Biochemist: What are we starting from?

Structural biologist: An 85-residue minibinder against the PTS sugar transporter subunit IIA of Mycoplasmoides fastidiosum. Structures and outcomes here are all computed, so they describe predicted rather than measured binding.

Biochemist: The target sequence is: MSQQSKLFDPDMLAWSDEIKDWKTAVYKGVDLLVQQNKATPELATAIFATTDKFGPYYVFEPGLALLHAEPNSHSLTAATSTLILKDNVIFADQADKQARIIITMAAPDSNSHIDLIAEFSKVFGDQELKNQILQVQSLTEFKKLVKI

The starting binder is: EEEEEEEEEGLSEEQKRLRRQIKILKEFIRAYKPMLEEIEEEIEEAEEDPEGDEEELEELIEEYNPIKIMLRDLEGLLEEVEEAQ

A model of the two together, with the target as the first chain:
């Protein structure tokens, strides 16, 4: 089992009460990665293109999204950012695709991509932890839950 | 928050976690399979078009290959987790 520190990084963690639009959330999630040299801004374009073609498949259940595109040159280093919103935003006008915990993944190759997905599946396979994360009311609370 | 699965009598907490991990991995696989199939169709159409744009075909193949490898690796990971169950 990998540590939460591999999936979550406090340097790429943000809270917003103001973001109400899914495209703005995508830009913000990607920007957290760009500011730490994990991705280029074009990762957002790739996520939008994939969403346009295949829909918001990355919204797994109410409250949680794992934004990603296929491994590509817009991801420089394997990492995730975590954006936590006050309220769910609706992705791509599909009412059943809503999230407030928005994790954005940078993965330059298939091995790093699968490693991050494996970590994601381990963390969110823990039902109690998942439920607590989905209900967080602050970054301080979130950091305690995931031990960062 | 209420548990969605109801077949958990007799399962340890680790077994429940593995079952949910498997469910998540299957959701990734289900998302990627149609993507791969759609790109495969686009590649076939581009290859059959005598007026075809070589650059467009190259872009489709560049999109296809990472997804194909990803799906193979996801299926391998799923098998690995299922064996730990």
């Amino acid at each position: 089992m990998s540590q939460q520190s591999k999936l979550f990084d406090p340097d790429m963690l943000a809270w917003s009460d103001e973001i109400k639009d899914w495209k703005t959330a995508v830009y913000k999630g990607v920007d957290l990665l760009v500011q730490q040299n994990k991705a280029t801004p074009e990762l957002a374009t790739a996520i939008f293109a994939t969403t346009d073609k295949f829909g918001p498949y990355y919204v797994f259940e109410p409250g949680l999204a794992l934004l990603h595109a296929e491994p590509n040159s817009h991801s420089l280093t394997a990492a995730t950012s975590t954006l936590i919103l006050k309220d769910n935003v609706i992705f791509a006008d599909q009412a059943d695709k809503q999230a407030r915990i928005i994790i954005t993944m940078a993965a330059p190759d298939s091995n790093s991509h699968i490693d991050l997905i494996a970590e994601f599946s381990k963390v969110f396979g823990d039902q109690e932890l998942k439920n607590q994360i989905l209900q967080v009311q602050s970054l301080t609370e979130f950091k305690k839950l995931v031990k960062i | 928050e209420e548990e969605e699965e109801e077949e958990e009598e007799g399962l340890s907490e680790e077994q429940k976690r593995l079952r949910r991990q498997i469910k998540i991995l299957k959701e990734f696989i289900r998302a990627y399979k149609p993507m791969l199939e759609e790109i495969e169709e686009e590649i076939e159409e581009a290859e059959e078009d005598p007026e075809g744009d070589e650059e467009e075909l190259e872009e489709l193949i560049e999109e296809y290959n990472p997804i194909k490898i990803m799906l193979r690796d996801l299926e391998g990971l799923l098998e690995e987790v299922e064996e730990a169950q």

How does it sit?

Structural biologist: Helices 2 and 3 make the contacts. On helix 2, binder I24 and F28 meet a hydrophobic patch formed by target F60, L66, I117, F120 and F124, while M35, E38 and I39 gather around target F54. On helix 3, binder D73, L74 and L77 lie against target I114. Binder E42 and E63 both form salt bridges with target K53.

Biochemist: What happens with E6→G and M35→H?

Structural biologist: The design is predicted to bind worse. Position 6, on helix 1, has no stable target contact either way. H35, on helix 2, touches target F54 and Y57 as methionine does, but a polar ring may suit those aromatics less. Glycine could also weaken helix 1.

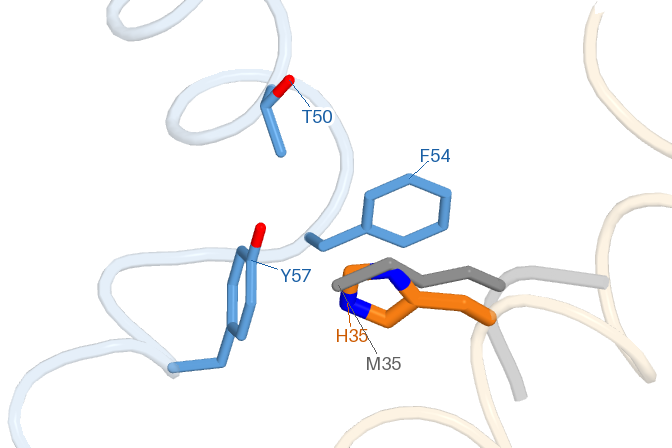
M35→H beside target F54 and Y57, with the old side chain gray, the new one orange and target residues blue. These views use one predicted model apiece and draw its polar contacts as dashes; some don't hold up in repeat predictions, and the text doesn't count them.

Biochemist: And M35→H with M70→L?

Structural biologist: Computed binding goes down. H35 loses target Y57 and hydrogen-bonds to target E70. On helix 3, leucine keeps methionine's contacts with target P71 and H113. Histidine is common to both setbacks, which makes it the likelier cause.

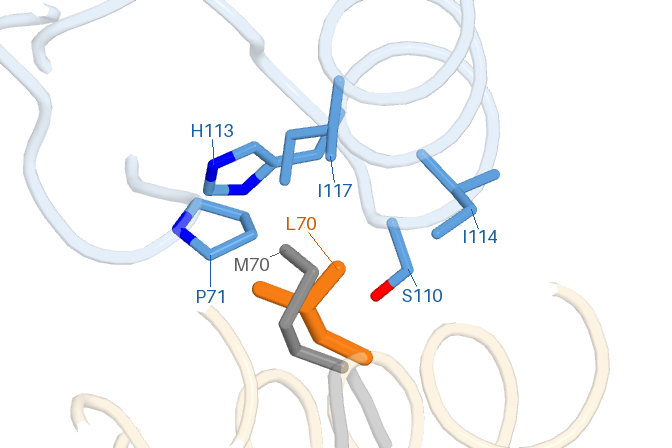
M70→L near target P71, S110 and H113.

Biochemist: How about R17→D and I24→V, both on helix 2?

Structural biologist: That ranks worse. Arginine rests against target G125, whereas aspartate brings a negative charge near target D126. The shorter valine keeps target F120 and S121 but no longer reaches F124. Repulsion and lost packing could both contribute.

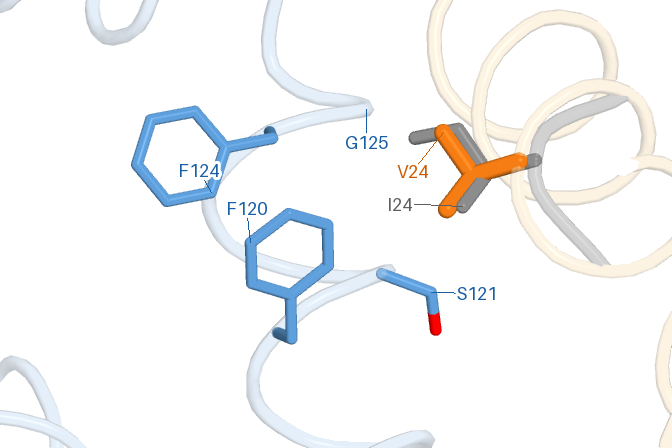
I24→V with target F120, S121 and F124.

Biochemist: What about E1→D and E38→I?

Structural biologist: The pair is predicted to improve binding, and this becomes the working design. Residue 1, at the binder's tip, makes no lasting contact. Position 38, on helix 2, touches target F54 before and after, and a hydrocarbon side chain plausibly suits that ring better than a carboxylate, though the mutations aren't separated.

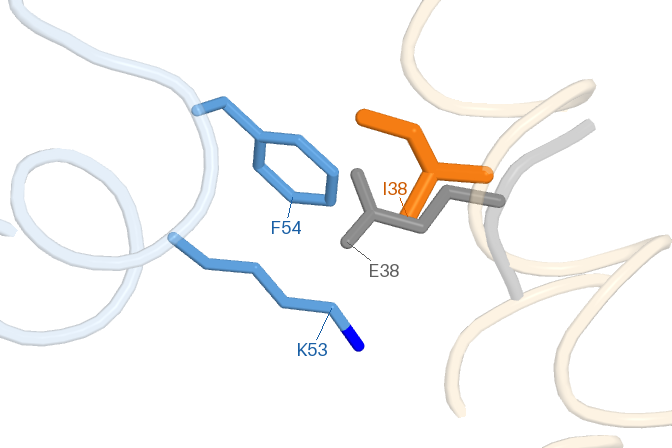
E38→I beside target K53 and F54.

Biochemist: On that background, M70→V and D73→I?

Structural biologist: They are predicted to impair binding. In the working design M70 touches only target H113; valine adds P71, S110 and I114, and I73 keeps aspartate's contact with I114. But binder L74 loses target I117, and L77 loses I114. These beta-branched residues, less comfortable in helices, may shift helix 3.

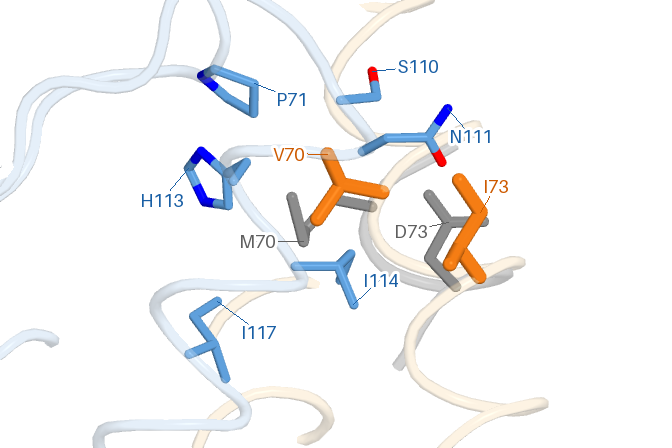
M70→V and D73→I facing target P71, S110, H113 and I114.

Biochemist: Suppose we combine E42→M, P66→Y, D73→I and L77→W.

Structural biologist: That ranks far worse, and no reliable bound arrangement emerges. E42→M removes a charge paired with target K53. On helix 3, bulky aromatics replace P66, which grazes target E70 and P71, and L77, which sits on target I114 and A118. Crowding is conceivable, but without a trustworthy structure I can't single out a mutation.

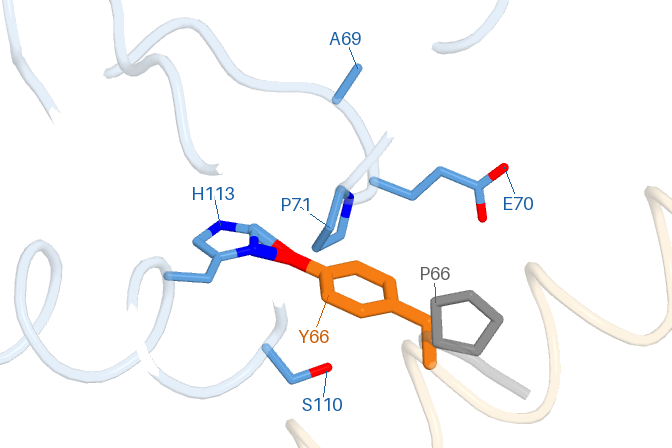
P66→Y near target E70 and P71.

Biochemist: What do D73→S and L77→Q do?

Structural biologist: Computed binding drops sharply. Serine still touches target I114, but glutamine only brushes I114 and A118, where leucine rests firmly. That nonpolar surface probably offers little to an amide.

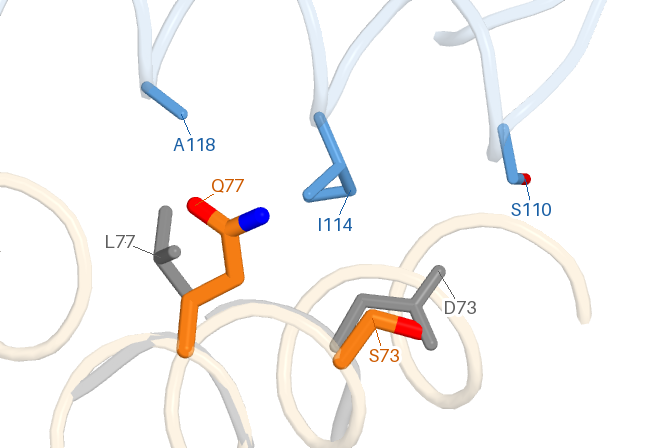
L77→Q and D73→S with target S110, I114 and A118.

Biochemist: And E63→D with L77→R?

Structural biologist: The design is predicted to bind much worse. On helix 3, the shorter D63 loses the salt bridge to target K53 and sits near the like-charged target E70. R77 keeps target I114 and A118 and pairs with D115, but binder L74 loses target I117 and R17 loses G125. The new salt bridge apparently doesn't compensate.

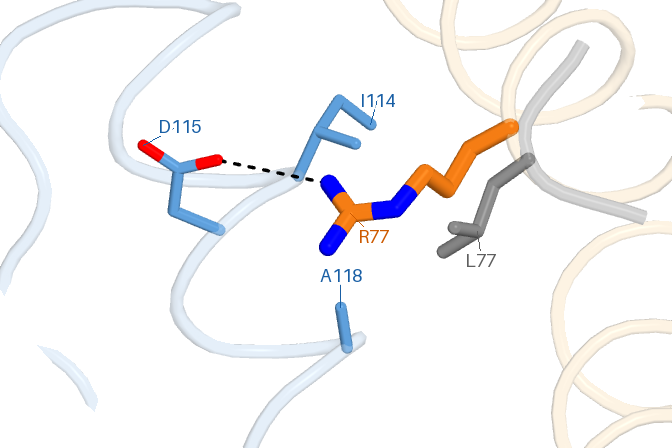
L77→R with target I114, D115 and A118.

Biochemist: Where do R20→L and I39→V leave us?

Structural biologist: They are predicted to be tolerated, ranking about the same, so the working design stands. Both are on helix 2. L20 still lies against target G125 and Q127, without arginine's hydrogen bond to Q127, and valine retains isoleucine's contact with target F54. That hydrogen bond seems dispensable.

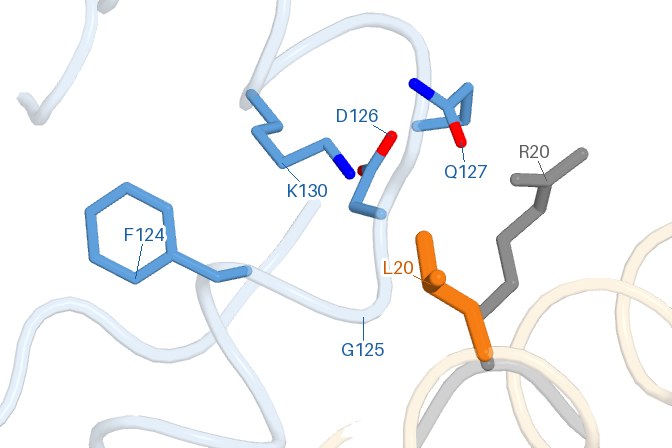
R20→L near target G125 and Q127.

Biochemist: What about L25→T and F28→I?

Structural biologist: These are predicted to be very damaging. In the middle of helix 2, F28 spans target F60, L66, I117 and F120, while isoleucine reaches only F60. Threonine also keeps little of leucine's contact with target S121. Underfilling the hydrophobic patch is the likeliest explanation.

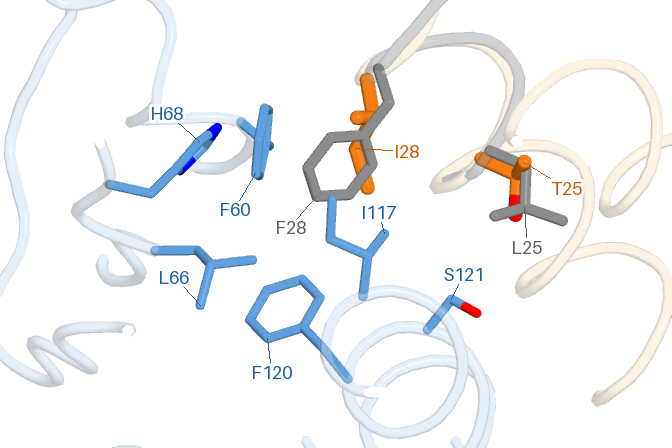
F28→I and L25→T against target F60, L66, I117, F120 and S121.

Biochemist: How do Q21→L and I69→L fare?

Structural biologist: They rank worse. On helix 2, Q21 touches target S121 and K122 and hydrogen-bonds to S121; leucine loses that bond and trades K122 for A118. Position 69, on helix 3, loses a faint contact with target S110. Nearby contacts rearrange too, with binder R17 and L25 letting go and R20 pairing with target D126, so leucine may seat helix 2 differently.

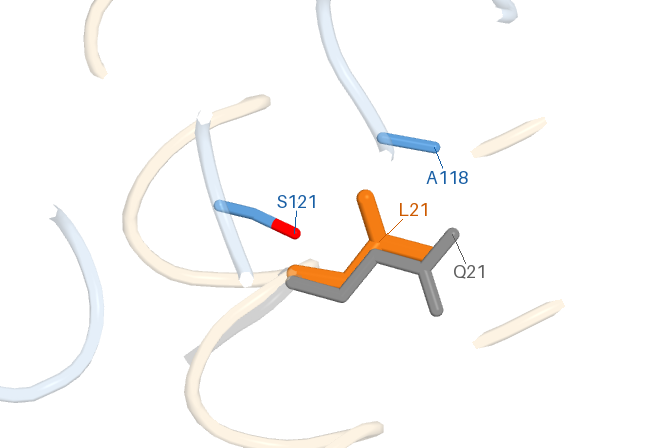
Q21→L near target A118 and S121, with the old binder laid onto the new pose.

Biochemist: And R17→P with E42→R?

Structural biologist: Computed binding falls a long way. Proline hardly reaches arginine's partner, target G125, and may distort helix 2. Further along that helix, reversing the charge at 42 removes a salt bridge to target K53, and arginine finds no stable partner.

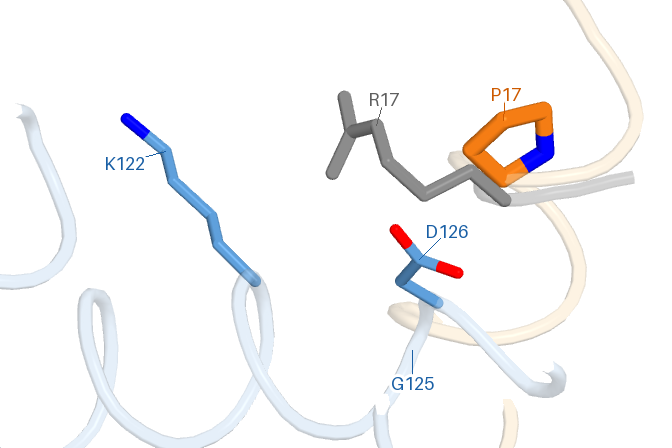
R17→P near target K122, G125 and D126.

Biochemist: What comes of I39→A and M70→L?

Structural biologist: The design is predicted to bind worse. Alanine is too short to reach target F54, and binder E63 loses its salt bridge to target K53. L70 adds target P71 and I114 to methionine's contact with H113, so I suspect the loss at 39.

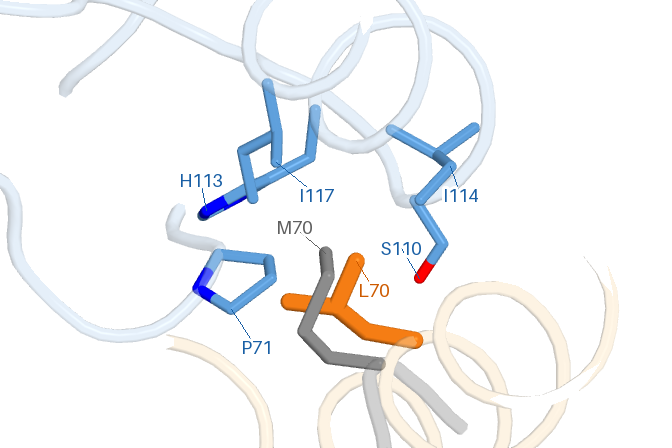
M70→L with target P71, H113 and I114.

Biochemist: How about R17→E and E63→N?

Structural biologist: It ranks worse. E17 gives up target G125 and, like aspartate earlier, puts negative charge near target D126. Neutral N63 loses the salt bridge to target K53 and only skims target E70. Both look electrostatically unfavorable.

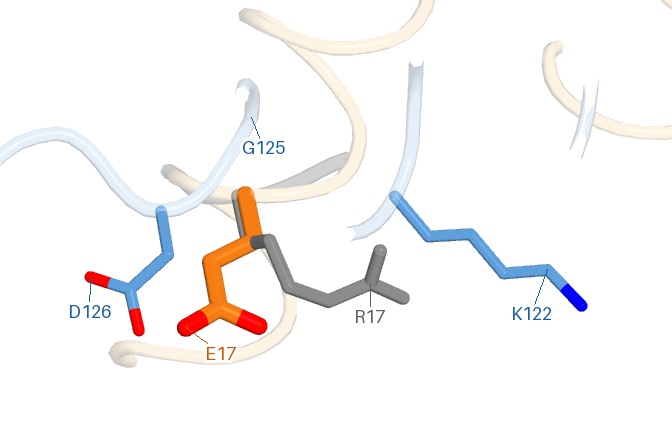
R17→E near target K122, G125 and D126.

Biochemist: And M35→L with M70→Y?

Structural biologist: They are predicted to impair binding severely. Like the methionines they replace, L35 touches target F54 and Y57, and Y70 touches target H113. Elsewhere, binder R17 loses target G125 and D73 gains a hydrogen bond to target S110. These contacts don't explain so large a drop.

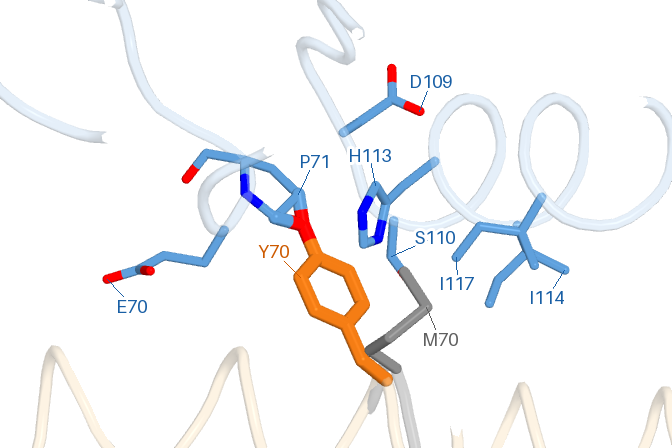
M70→Y among target E70, P71, S110 and H113.

Biochemist: What about E8→D, Q21→M, P66→L and M70→L together?

Structural biologist: Computed binding goes up, and all four enter the working design. Position 8, on helix 1, stays off the interface. M21 loses the hydrogen bond to target S121 but, unlike leucine, keeps contact with both S121 and K122. Binder L66 settles against target E70 and P71, which proline only grazes, and removing proline may steady helix 3. L70 reaches target P71 and S110 as well as H113. The credit can't be divided, particularly since M70→L also appears in designs that rank worse.

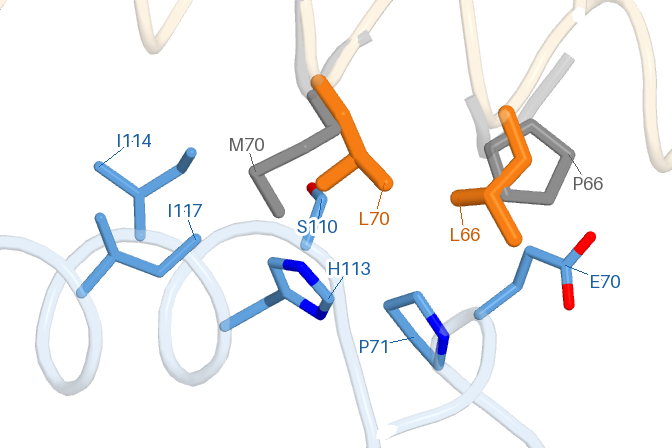
M70→L and P66→L against target E70, P71, S110 and H113.

Biochemist: From there, R17→H and D73→M?

Structural biologist: The pair is predicted to be advantageous and is kept. H17 retains arginine's contact with target G125, adds K122 and hydrogen-bonds to the K122 backbone. Where aspartate touches only target I114, methionine also covers S110 and N111, perhaps because it is longer and more flexible. Either mutation could drive the gain.

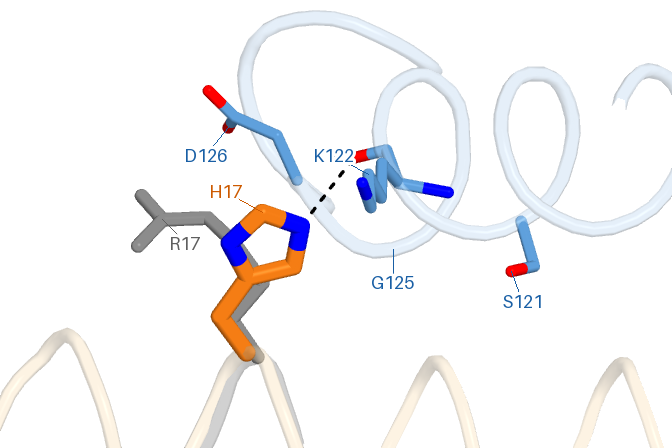
R17→H with target K122, G125 and D126.

Biochemist: Which design is best overall?

Structural biologist: That one. It ranks far better than the start, with a confidently predicted interface, and carries E1→D, E8→D, R17→H, Q21→M, E38→I, P66→L, M70→L and D73→M.

Its sequence is: DEEEEEEDEGLSEEQKHLRRMIKILKEFIRAYKPMLEIIEEEIEEAEEDPEGDEEELEELIEEYNLIKILLRMLEGLLEEVEEAQ

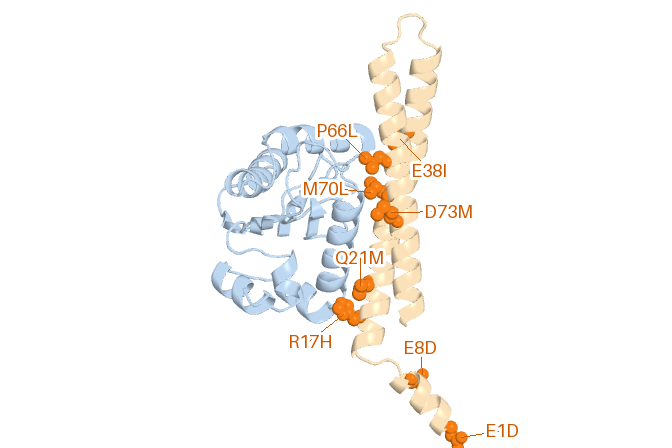
The final complex, with the target pale blue, the binder pale orange and side chains that differ from the start as orange spheres.

Biochemist: So what does this target want from a binder?

Structural biologist: Mutations always come in groups here, so individual preferences are inferences. The predictions favor a well-filled hydrophobic center: a large aromatic at binder 28, isoleucine at 24, and leucines at 25, 74 and 77 along the target helix running from I114 to F124. Around target F54, they favor methionine at 35, isoleucine at 38, and isoleucine or valine at 39, with glutamates at 42 and 63 to pair with target K53.

At the edges, they favor leucines at binder 66 and 70 beside target E70, P71 and H113, methionine at 73 over target I114, and methionine at 21 and histidine at 17 against target K122. Binder Y32 supplies hydrogen bonds to target H68 and H113, though it is never varied.

They disfavor acidic residues or proline at binder 17, histidine at 35, tyrosine at 70, polar or charged residues at 77, shrinking 24 or 28, alanine at 39, and giving up either salt bridge to target K53.